The target, an IclR family transcriptional regulator from Lactobacillaceae: MSEQRKLYGTVLIHAKKILDFIMLSAQAPTLTEITEGVDISKPTVLKILTTLEFLNFVYRDEVNKTYYIGTAMIGYSEKALSGLDITKIAKPYLTKIRDITGETVHLGIEEHNEIVFLEKIEGNRSVALKSRVGGDLPMYCSSMGKATLATKTKDEIEKYADSVDFLPRAENTITNKARLLKEINDARKCGYAIDDRENENEVMCIGAAIEKDKHVYGAFSVSVPAYRMTPDQQQKIIDLVLDAKAKISKQV

The starting design, a 93-residue minibinder: MRVLEIIDGFDEELLEERIREFARRDNPNDILVILMRKREPGYINVEIVVIIRSPRDPGEVLVNPLPFRGISEEEFEEIVSYLARRYGLEVRR

The predicted pose of the binder on its target:
Amino acid sequence: MSEQRKLYGTVLIHAKKILDFIMLSAQAPTLTEITEGVDISKPTVLKILTTLEFLNFVYRDEVNKTYYIGTAMIGYSEKALSGLDITKIAKPYLTKIRDITGETVHLGIEEHNEIVFLEKIEGNRSVALKSRVGGDLPMYCSSMGKATLATKTKDEIEKYADSVDFLPRAENTITNKARLLKEINDARKCGYAIDDRENENEVMCIGAAIEKDKHVYGAFSVSVPAYRMTPDQQQKIIDLVLDAKAKISKQV
Amino acid sequence: MRVLEIIDGFDEELLEERIREFARRDNPNDILVILMRKREPGYINVEIVVIIRSPRDPGEVLVNPLPFRGISEEEFEEIVSYLARRYGLEVRR
């Protein structure tokens, strides 16, 4: 834990791990699958799931003995989103990028050294990207993350780079501090960052941070399968990203 | 091993067999790309699976599927050509 602050309510931490596992599973998992997916004993997982079910945070299919995220979560997510002014401001500009390119566009915000997705504007072309609203990405491997880091002071960037575990995720993932610092410096100079098959193989993203008066309101990206990212398409997307960045920043 | 293999259908058992065979090798330059293709009337559904060794731990294999839905024969061949050129792959049809 950062700063090694003593936390109360270890059960809340375990509940979050269980909820995250259910949310990220392609199909609704069983108790056994959840237990195998988290580092928590089966009796503890069962107790927590029972409480989550009572609270409607999860729902259990009694026929298949599988667990789903419960509808109680809908109200929390709507309340959280209604307070984020950047979502309403950015959406028309991001939708225009999707309409022009046909590619998926994301909006995110930094929380706890990660990018959390706030909006996904689905492309209308063939690829099916895994990202989901409420999901997160490490900053070192995402275009939104690197663009956000580029807005920070040298000390803040160094602190992030020293604290992160550069887990490889794809063939081109940044796995060392020196490469990260170089890419952040390039992003600062040009106003956008590139995720070149660093988070997912065969996906490229181009993104920018939304900054005004030294305050960062969020970040966005355009995500493209690598085979469609010709040099001309890349430049077109860079131009669209920089144009949207400027227009959104004027309205924050 | 630097191979692109096209598999007809979404055959998860065959995919797992290929991943196990790949994992038994120890050459850090190995790459295996599996394209699982299901032909439909008028279009193709594809899942691209890139299989590589972790740059941090050569005993670990990174597997990342990326699905495409509703592509044309021409787009499918474009993807094959791109991947083969990008990774220097021998294409096995």
């Amino acid at each position: 834990m950062s700063e090694q602050r003593k936390l109360y309510g270890t059960v809340l931490i375990h509940a979050k791990k269980i909820l995250d596992f259910i949310m990220l599973s392609a199909q609704a998992p069983t108790l056994t699958e959840i237990t195998e997916g988290v580092d928590i004993s089966k009796p503890t997982v069962l107790k927590i799931l029972t409480t989550l079910e009572f609270l409607n945070f999860v729902y259990r299919d009694e026929v298949n003995k599988t667990y789903y995220i419960g509808t109680a979560m809908i109200g929390y997510s709507e309340k959280a989103l209604s307070g984020l002014d950047i979502t309403k401001i950015a959406k028309p500009y991001l939708t225009k990028i999707r309409d022009i390119t046909g590619e998926t566009v994301h909006l995110g915000i930094e929380e706890h050294n990660e990018i959390v997705f706030l909006e996904k504007i689905e492309g209308n072309r063939s690829v099916a990207l895994k990202s989901r609203v409420g999901g997160d990405l490490p900053m070192y491997c995402s275009s939104m993350g690197k663009a956000t880091l580029a807005t920070k002071t040298k000390d803040e960037i160094e602190k992030y780079a020293d604290s992160v575990d550069f887990l490889p995720r794809a063939e081109n993932t940044i796995t060392n501090k020196a490469r990260l610092l170089k890419e952040i410096n390039d992003a600062r100079k040009c106003g956008y960052a590139i995720d070149d098959r660093e988070n997912e193989n065969e996906v490229m993203c181009i993104g920018a941070a939304i900054e005004k008066d030294k305050h960062v309101y969020g970040a966005f990206s355009v995500s493209v399968p690598a085979y469609r990212m010709t040099p001309d398409q890349q430049q077109k997307i860079i131009d669209l990203v920089l144009d949207a960045k400027a227009k959104i920043s004027k309205q924050v | 091993m630097r191979v692109l293999e096209i598999i007809d259908g979404f055959d998860e058992e065959l995919l797992e067999e290929r991943i196990r065979e790949f994992a038994r090798r120890d050459n850090p330059n190995d790459i295996l790309v599996i394209l699982m293709r299901k032909r439909e009337p008028g279009y193709i559904n594809v899942e691209i699976v890139v299989i590589i060794r972790s740059p941090r731990d050569p005993g670990e294999v990174l597997v990342n599927p990326l699905p495409f839905r509703g592509i044309s024969e021409e787009e499918f061949e474009e993807i094959v050509s791109y991947l083969a050129r990008r990774y220097g792959l021998e294409v096995r049809r």

The site lay mostly on target loops, around Ser126 to Ala128, Asp165 to Glu171 and Arg197 to Glu202, and extended to a helix bearing Tyr227. The binder met it with strands 3 and 4, a loop and helix 2. Below, residues numbered under 100 are the binder's and the rest are the target's. All structures and binding effects are model predictions, and experiments might disagree.

## Design 1

The edits were leucine 62 to lysine, asparagine 64 to alanine and glutamate 78 to threonine. Leu62 had rested on the target's Pro168 and Ala170, Asn64 on Glu200 and Asn201, and Glu78 on Tyr227. Carrying these edits, the binder was predicted to be greatly impaired relative to the start. No reliable complex emerged, and no single edit could be blamed.

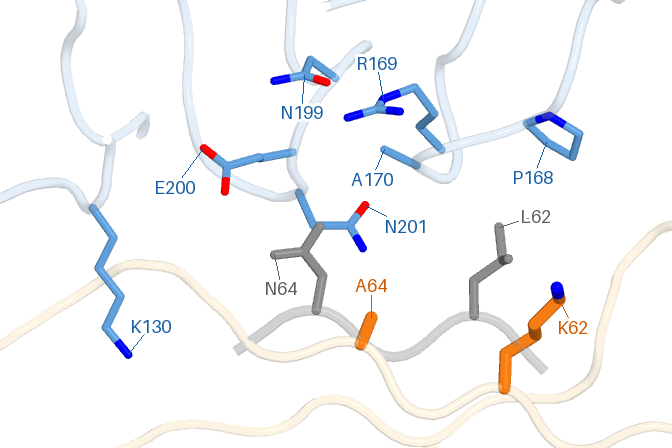
Asparagine 64 to alanine and leucine 62 to lysine near target Pro168 and Asn201, with old side chains gray, new ones orange and target residues blue. Only one of the repeated predictions is pictured each time, with dashes for its possible hydrogen bonds; some don't hold up in repeat predictions, and the text doesn't count them.

## Design 2

Valine 50 to lysine, isoleucine 52 to glutamate and glutamate 75 to tyrosine came together. Val50 had touched Asn201 and Ile52 Glu171, while Glu75 hydrogen-bonded to Tyr227 and paired with Arg228. For predicted binding, the set was severely detrimental. Its placement was uncertain; a lost salt bridge or an acid beside Glu171 may have contributed.

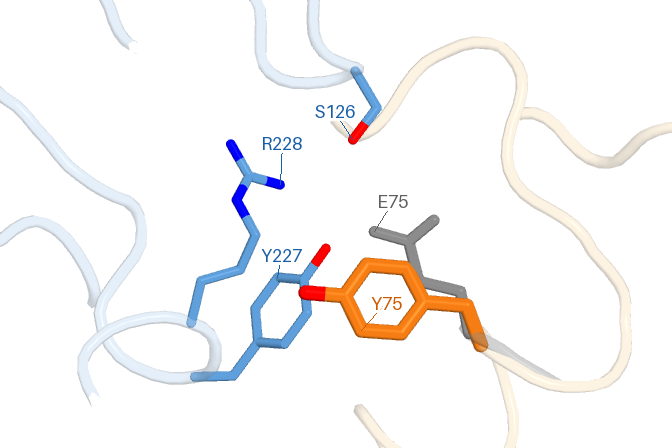
Glutamate 75 to tyrosine, overlaid on the earlier pose, near target Tyr227 and Arg228.

## Design 3

The edit was proline 55 to glutamate, where the loop proline had lain against the target's Pro168. It presumably made the binder inferior to the running best. Glu55 only grazed Thr175, and Glu78 left Tyr227, although Arg56 gained a hydrogen bond to the Phe166 backbone. Proline's rigid, nonpolar ring probably suited Pro168 better.

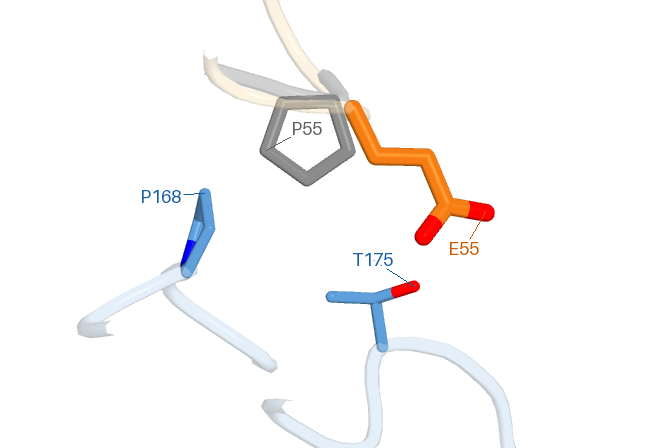
Proline 55 to glutamate, with target Pro168 and Thr175.

## Design 4

This design combined proline 55 to isoleucine, arginine 56 to tryptophan and proline 67 to leucine. Pro55 had met Pro168, Arg56 had formed a salt bridge with Asp165, and Pro67 a backbone hydrogen bond with Ala128. Modelled binding was badly impaired, with no dependable pose. Tryptophan cannot replace that charge pair, though either proline edit could also have mattered.

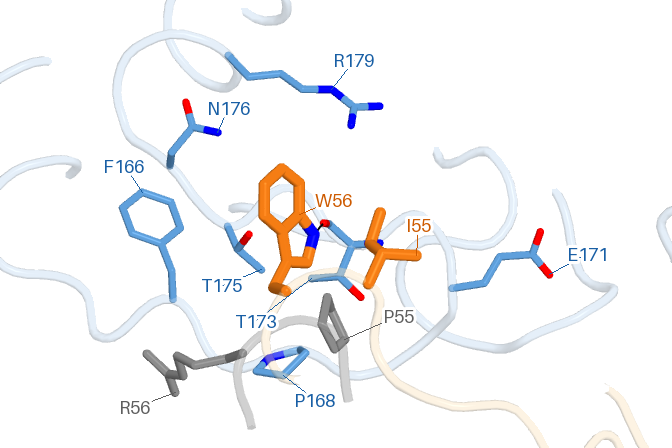
Arginine 56 to tryptophan and proline 55 to isoleucine, near target Phe166, Pro168 and Thr175.

## Design 5

The edits were valine 50 to serine, phenylalanine 68 to leucine and tyrosine 87 to leucine. Val50 had touched Asn201; Phe68 had sat among Ser126, Val127, Pro225 and Tyr227; Tyr87 had hydrogen-bonded to Glu171 and Glu202. For predicted binding the combination was beneficial, and it became the running best.

Ser50 still met Asn201, Leu68 kept only Tyr227, and Leu87 scarcely reached the glutamates. These thinner contacts did not explain the gain, and the edits' separate effects were unclear.

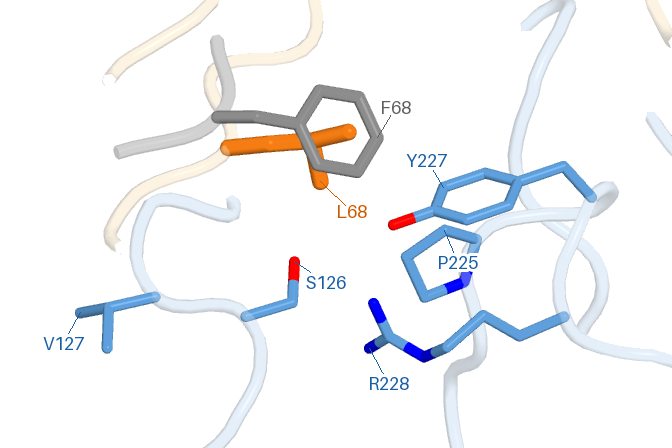
Phenylalanine 68 to leucine, with target Val127, Pro225 and Tyr227.

## Design 6

Next came serine 50 to tyrosine, leucine 68 to phenylalanine and arginine 69 to asparagine. Ser50 had touched Asn201 and Leu68 Tyr227, while Arg69 had no stable partner. The set presumably made the binder far inferior to the running best, and no convincing complex formed. Since the start had accommodated Phe68, crowding by Tyr50 was a plausible, unproven cause.

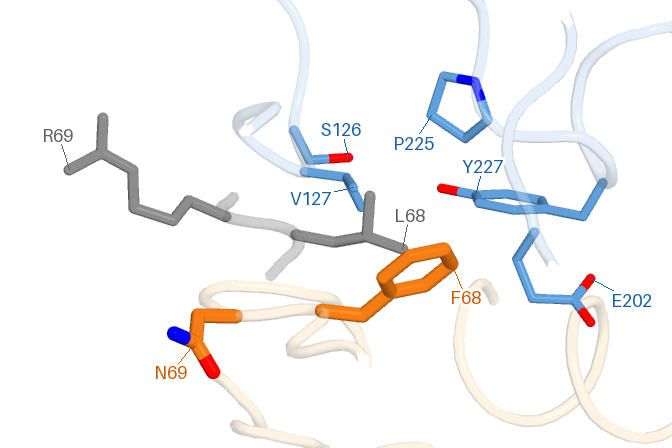
Leucine 68 to phenylalanine and arginine 69 to asparagine, near target Ser126 and Tyr227.

## Design 7

This design carried leucine 62 to serine, asparagine 64 to alanine and leucine 68 to phenylalanine. Leu62 had covered Pro168 and Arg169, Asn64 had hydrogen-bonded to the backbone at Arg169 and Asn201, and Leu68 had met Tyr227. Predicted binding was greatly impaired and the pose uncertain. Shortening both 62 and 64 may have loosened strand 4's grip.

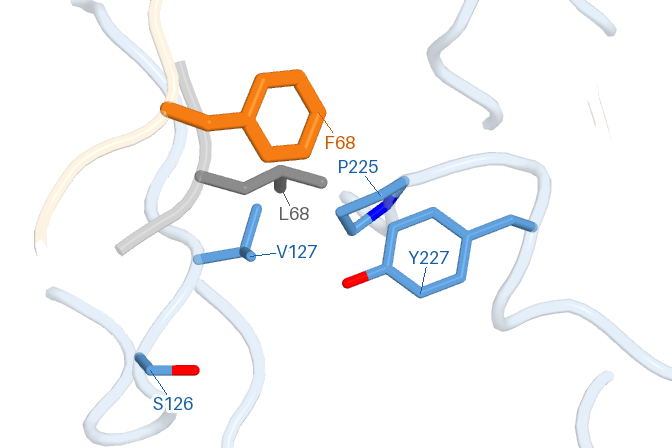
Leucine 68 to phenylalanine, near target Val127, Pro225 and Tyr227.

## Design 8

Leucine 62 to arginine alone replaced the side chain lying on Pro168 and Arg169. For computed binding it was severely detrimental, leaving no trustworthy pose. This patch probably needed a nonpolar partner, which would also fit the lysine and serine designs.

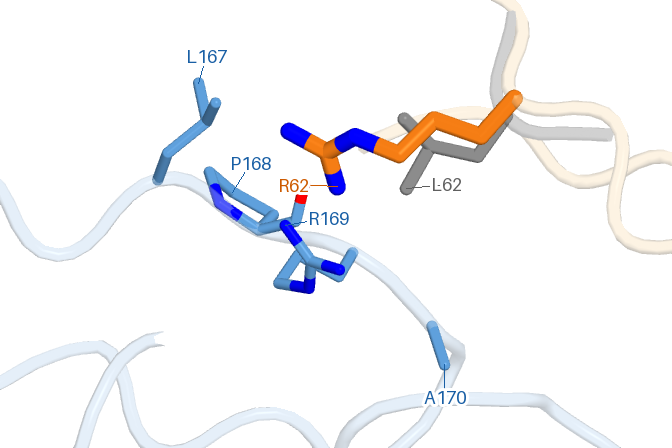
Leucine 62 to arginine, overlaid on the earlier pose, near target Pro168 and Arg169.

## Design 9

Tyrosine 82 to phenylalanine removed the hydroxyl from a helix 2 ring lying against Ala226 and Tyr227. It presumably left the binder inferior to the running best. Phe82 kept the same partners, so the contacts offered no explanation.

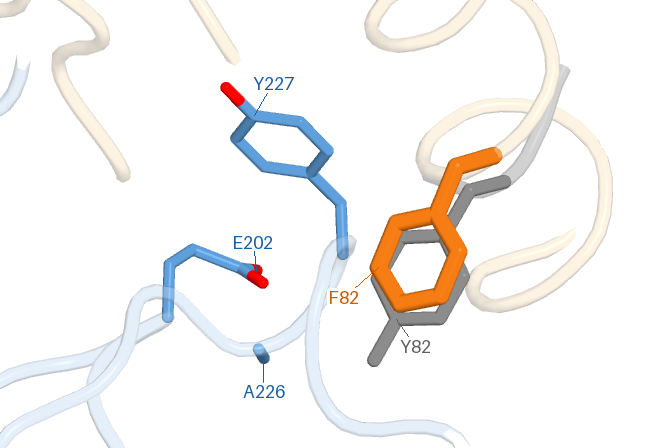
Tyrosine 82 to phenylalanine, with target Ala226 and Tyr227.

## Design 10

Leucine 87 to tyrosine restored the starting residue where leucine had only brushed Glu171 and Glu202. Predicted binding was essentially unchanged, and Leu87 stayed. Tyr87 regained its hydrogen bonds to these glutamates, but Arg86 lost a salt bridge to Glu202, perhaps cancelling the benefit. The gain in design 5 therefore probably came from position 50, 68 or both.

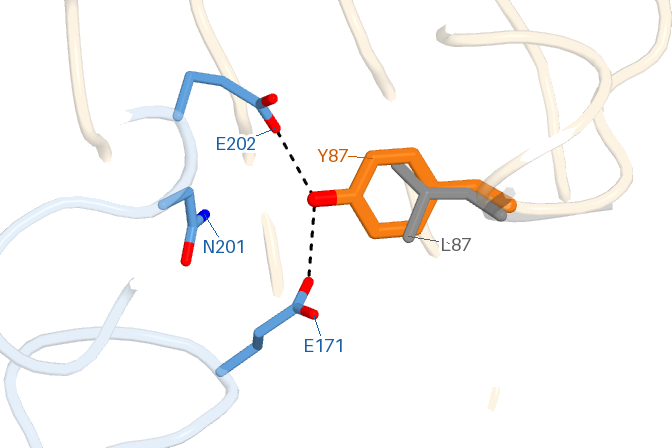
Leucine 87 to tyrosine, with target Glu171 and Glu202.

## Design 11

The edit was leucine 83 to tyrosine, at a helix 2 position that had leaned on the target's Glu202. For predicted binding it was strongly beneficial, and this became the running best.

Tyr83 hydrogen-bonded to Glu202, likely a better match for a carboxylate than leucine's hydrocarbon. Strand 3 also engaged more: Ile48 reached Glu202, Ile52 reached Asn201, and Ser50 hydrogen-bonded to Asn201. Meanwhile Pro67 left Ala128, and Arg86 lost both its salt bridge to Glu171 and its proximity to the like-charged Arg197.

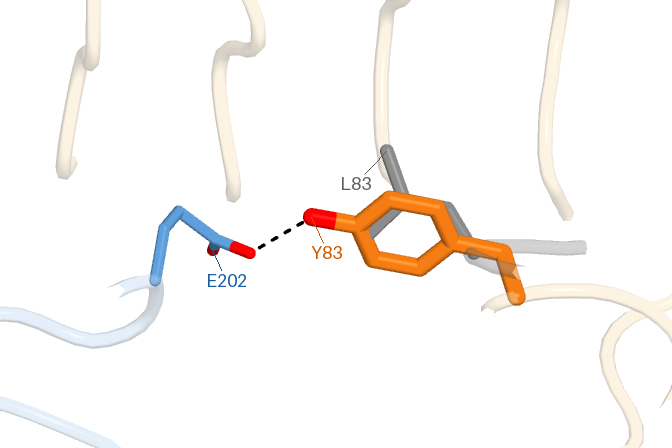
Leucine 83 to tyrosine, with target Glu202.

## Design 12

Arginine 56 to serine shortened a residue that had paired with Asp165, hydrogen-bonded to the Phe166 backbone and lain along Leu167 and Pro168. It presumably made the binder far inferior to the running best. Ser56 hardly reached Pro168, while Ser54 lost Pro168 and Pro55 lost Thr175. Arginine's reach and charge apparently anchored the whole loop.

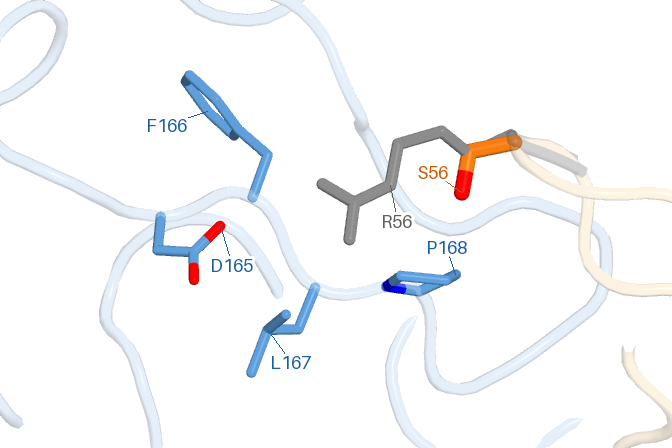
Arginine 56 to serine, with target Asp165 to Pro168.

## Design 13

Isoleucine 48 to lysine put a positive charge where isoleucine had touched Glu202. Modelled binding was greatly impaired, without a credible pose. Although the charges looked complementary, lysine may have disturbed the packing around strand 3.

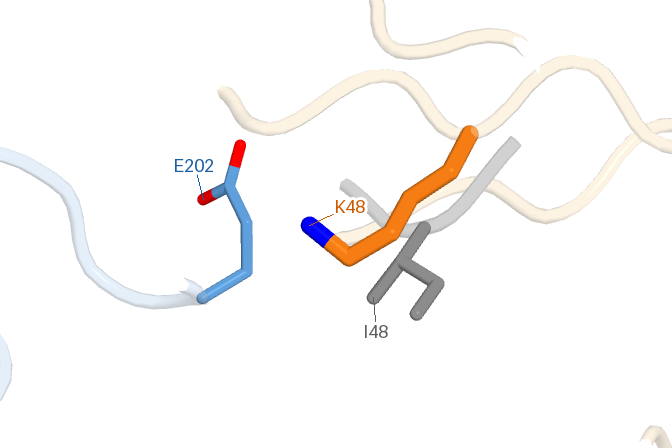
Isoleucine 48 to lysine, near target Glu202.

## Design 14

Glutamate 78 to aspartate trimmed a side chain that had just skimmed Tyr227. For predicted binding it was neutral, and Glu78 stayed. Asp78 made no lasting contact, suggesting a peripheral position.

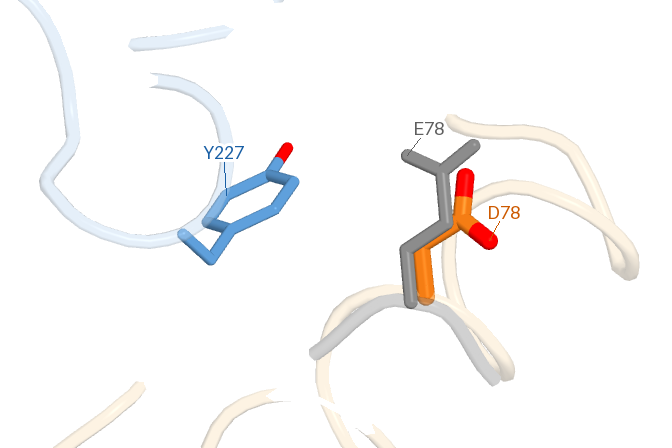
Glutamate 78 to aspartate, with target Tyr227.

## Design 15

Tyrosine 82 to valine removed the ring resting on Ala226 and Tyr227. It presumably left the binder far inferior to the running best. Val82 kept only Tyr227, and distant contacts of Ser54, Pro55 and Leu62 also fell away. Taken with the phenylalanine result, this suggested that both ring and hydroxyl mattered.

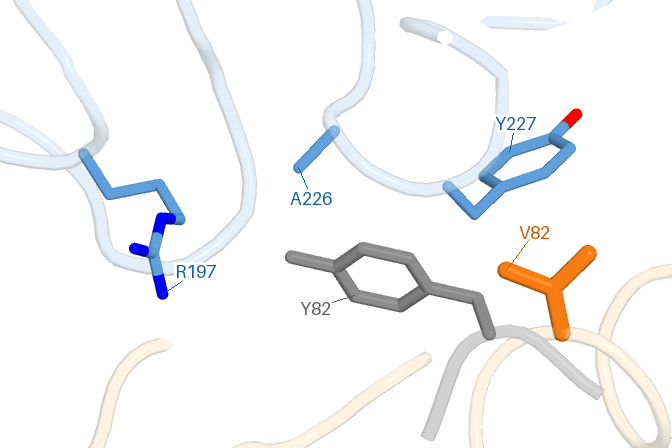
Tyrosine 82 to valine, with target Ala226 and Tyr227.

## Design 16

Serine 50 to leucine replaced a residue hydrogen-bonded to Asn201 and Glu202. Predicted binding was badly impaired. Leu50 touched both without those bonds, Ile48 lost Glu202, and Ile52 lost Ala170 and Asn201. Arg86 paired with Glu202 but again neared Arg197. The spot probably favored a small polar residue, with room for the original valine but little more.

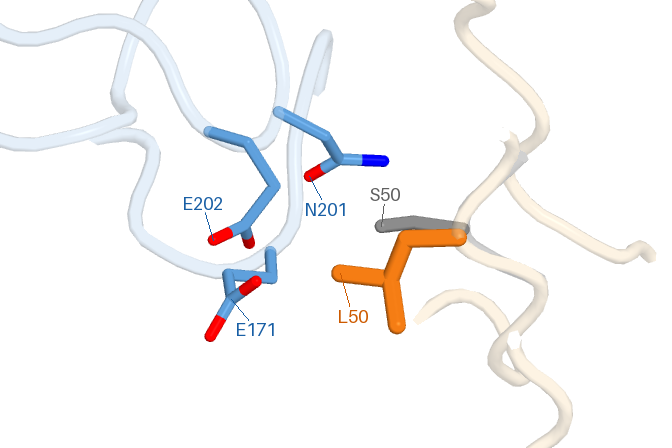
Serine 50 to leucine, with target Asn201 and Glu202.

## Design 17

Arginine 69 to valine changed a strand 4 residue whose backbone now hydrogen-bonded to that of Ser126. For computed binding it was neutral, and Arg69 stayed. Val69 kept the bond, so the side chain seemed to matter little.

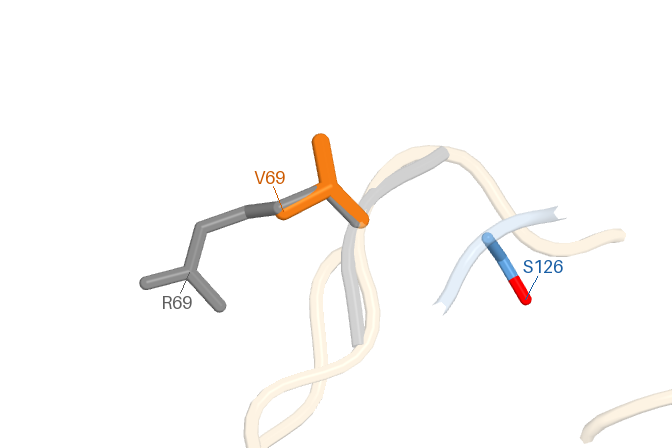
Arginine 69 to valine, with target Ser126.

## What the target wants

The best overall was design 11, predicted to bind far better than the start, with a confidently modelled interface. It carried valine 50 to serine, phenylalanine 68 to leucine, leucine 83 to tyrosine and tyrosine 87 to leucine.

Its sequence: MRVLEIIDGFDEELLEERIREFARRDNPNDILVILMRKREPGYINVEIVSIIRSPRDPGEVLVNPLPLRGISEEEFEEIVSYYARRLGLEVRR

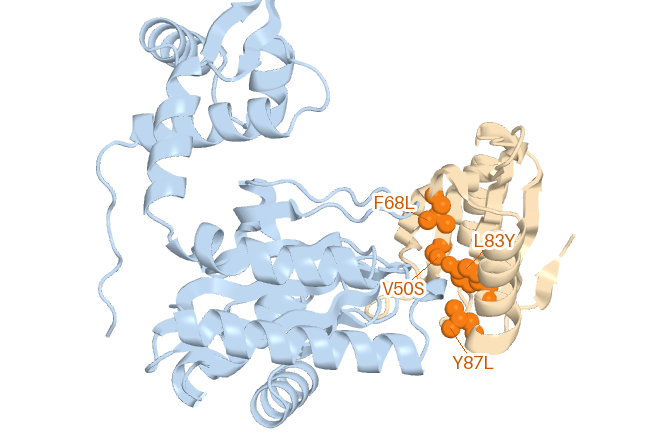
The final complex, with the target pale blue, the binder pale orange and side chains differing from the start as orange spheres.

The predictions favored hydroxyl partners for the target's Asn201 and Glu202, from the binder's Tyr83 and small Ser50, with nonpolar Ile48 alongside. At the target loop around Pro168, they favored Arg56 reaching Asp165, and Pro55 and Leu62 supplying nonpolar cover. Against Ala226 and Tyr227, they favored a full tyrosine at 82. Ile52, Asn64, Leu68 and Glu75 also held the interface, though none was tested alone.

Positions 69, 78 and 87 tolerated the single edits tried. The predictions argued against charge at 48, 55 or 62, bulk at 50, and trimming Arg56 or Tyr82.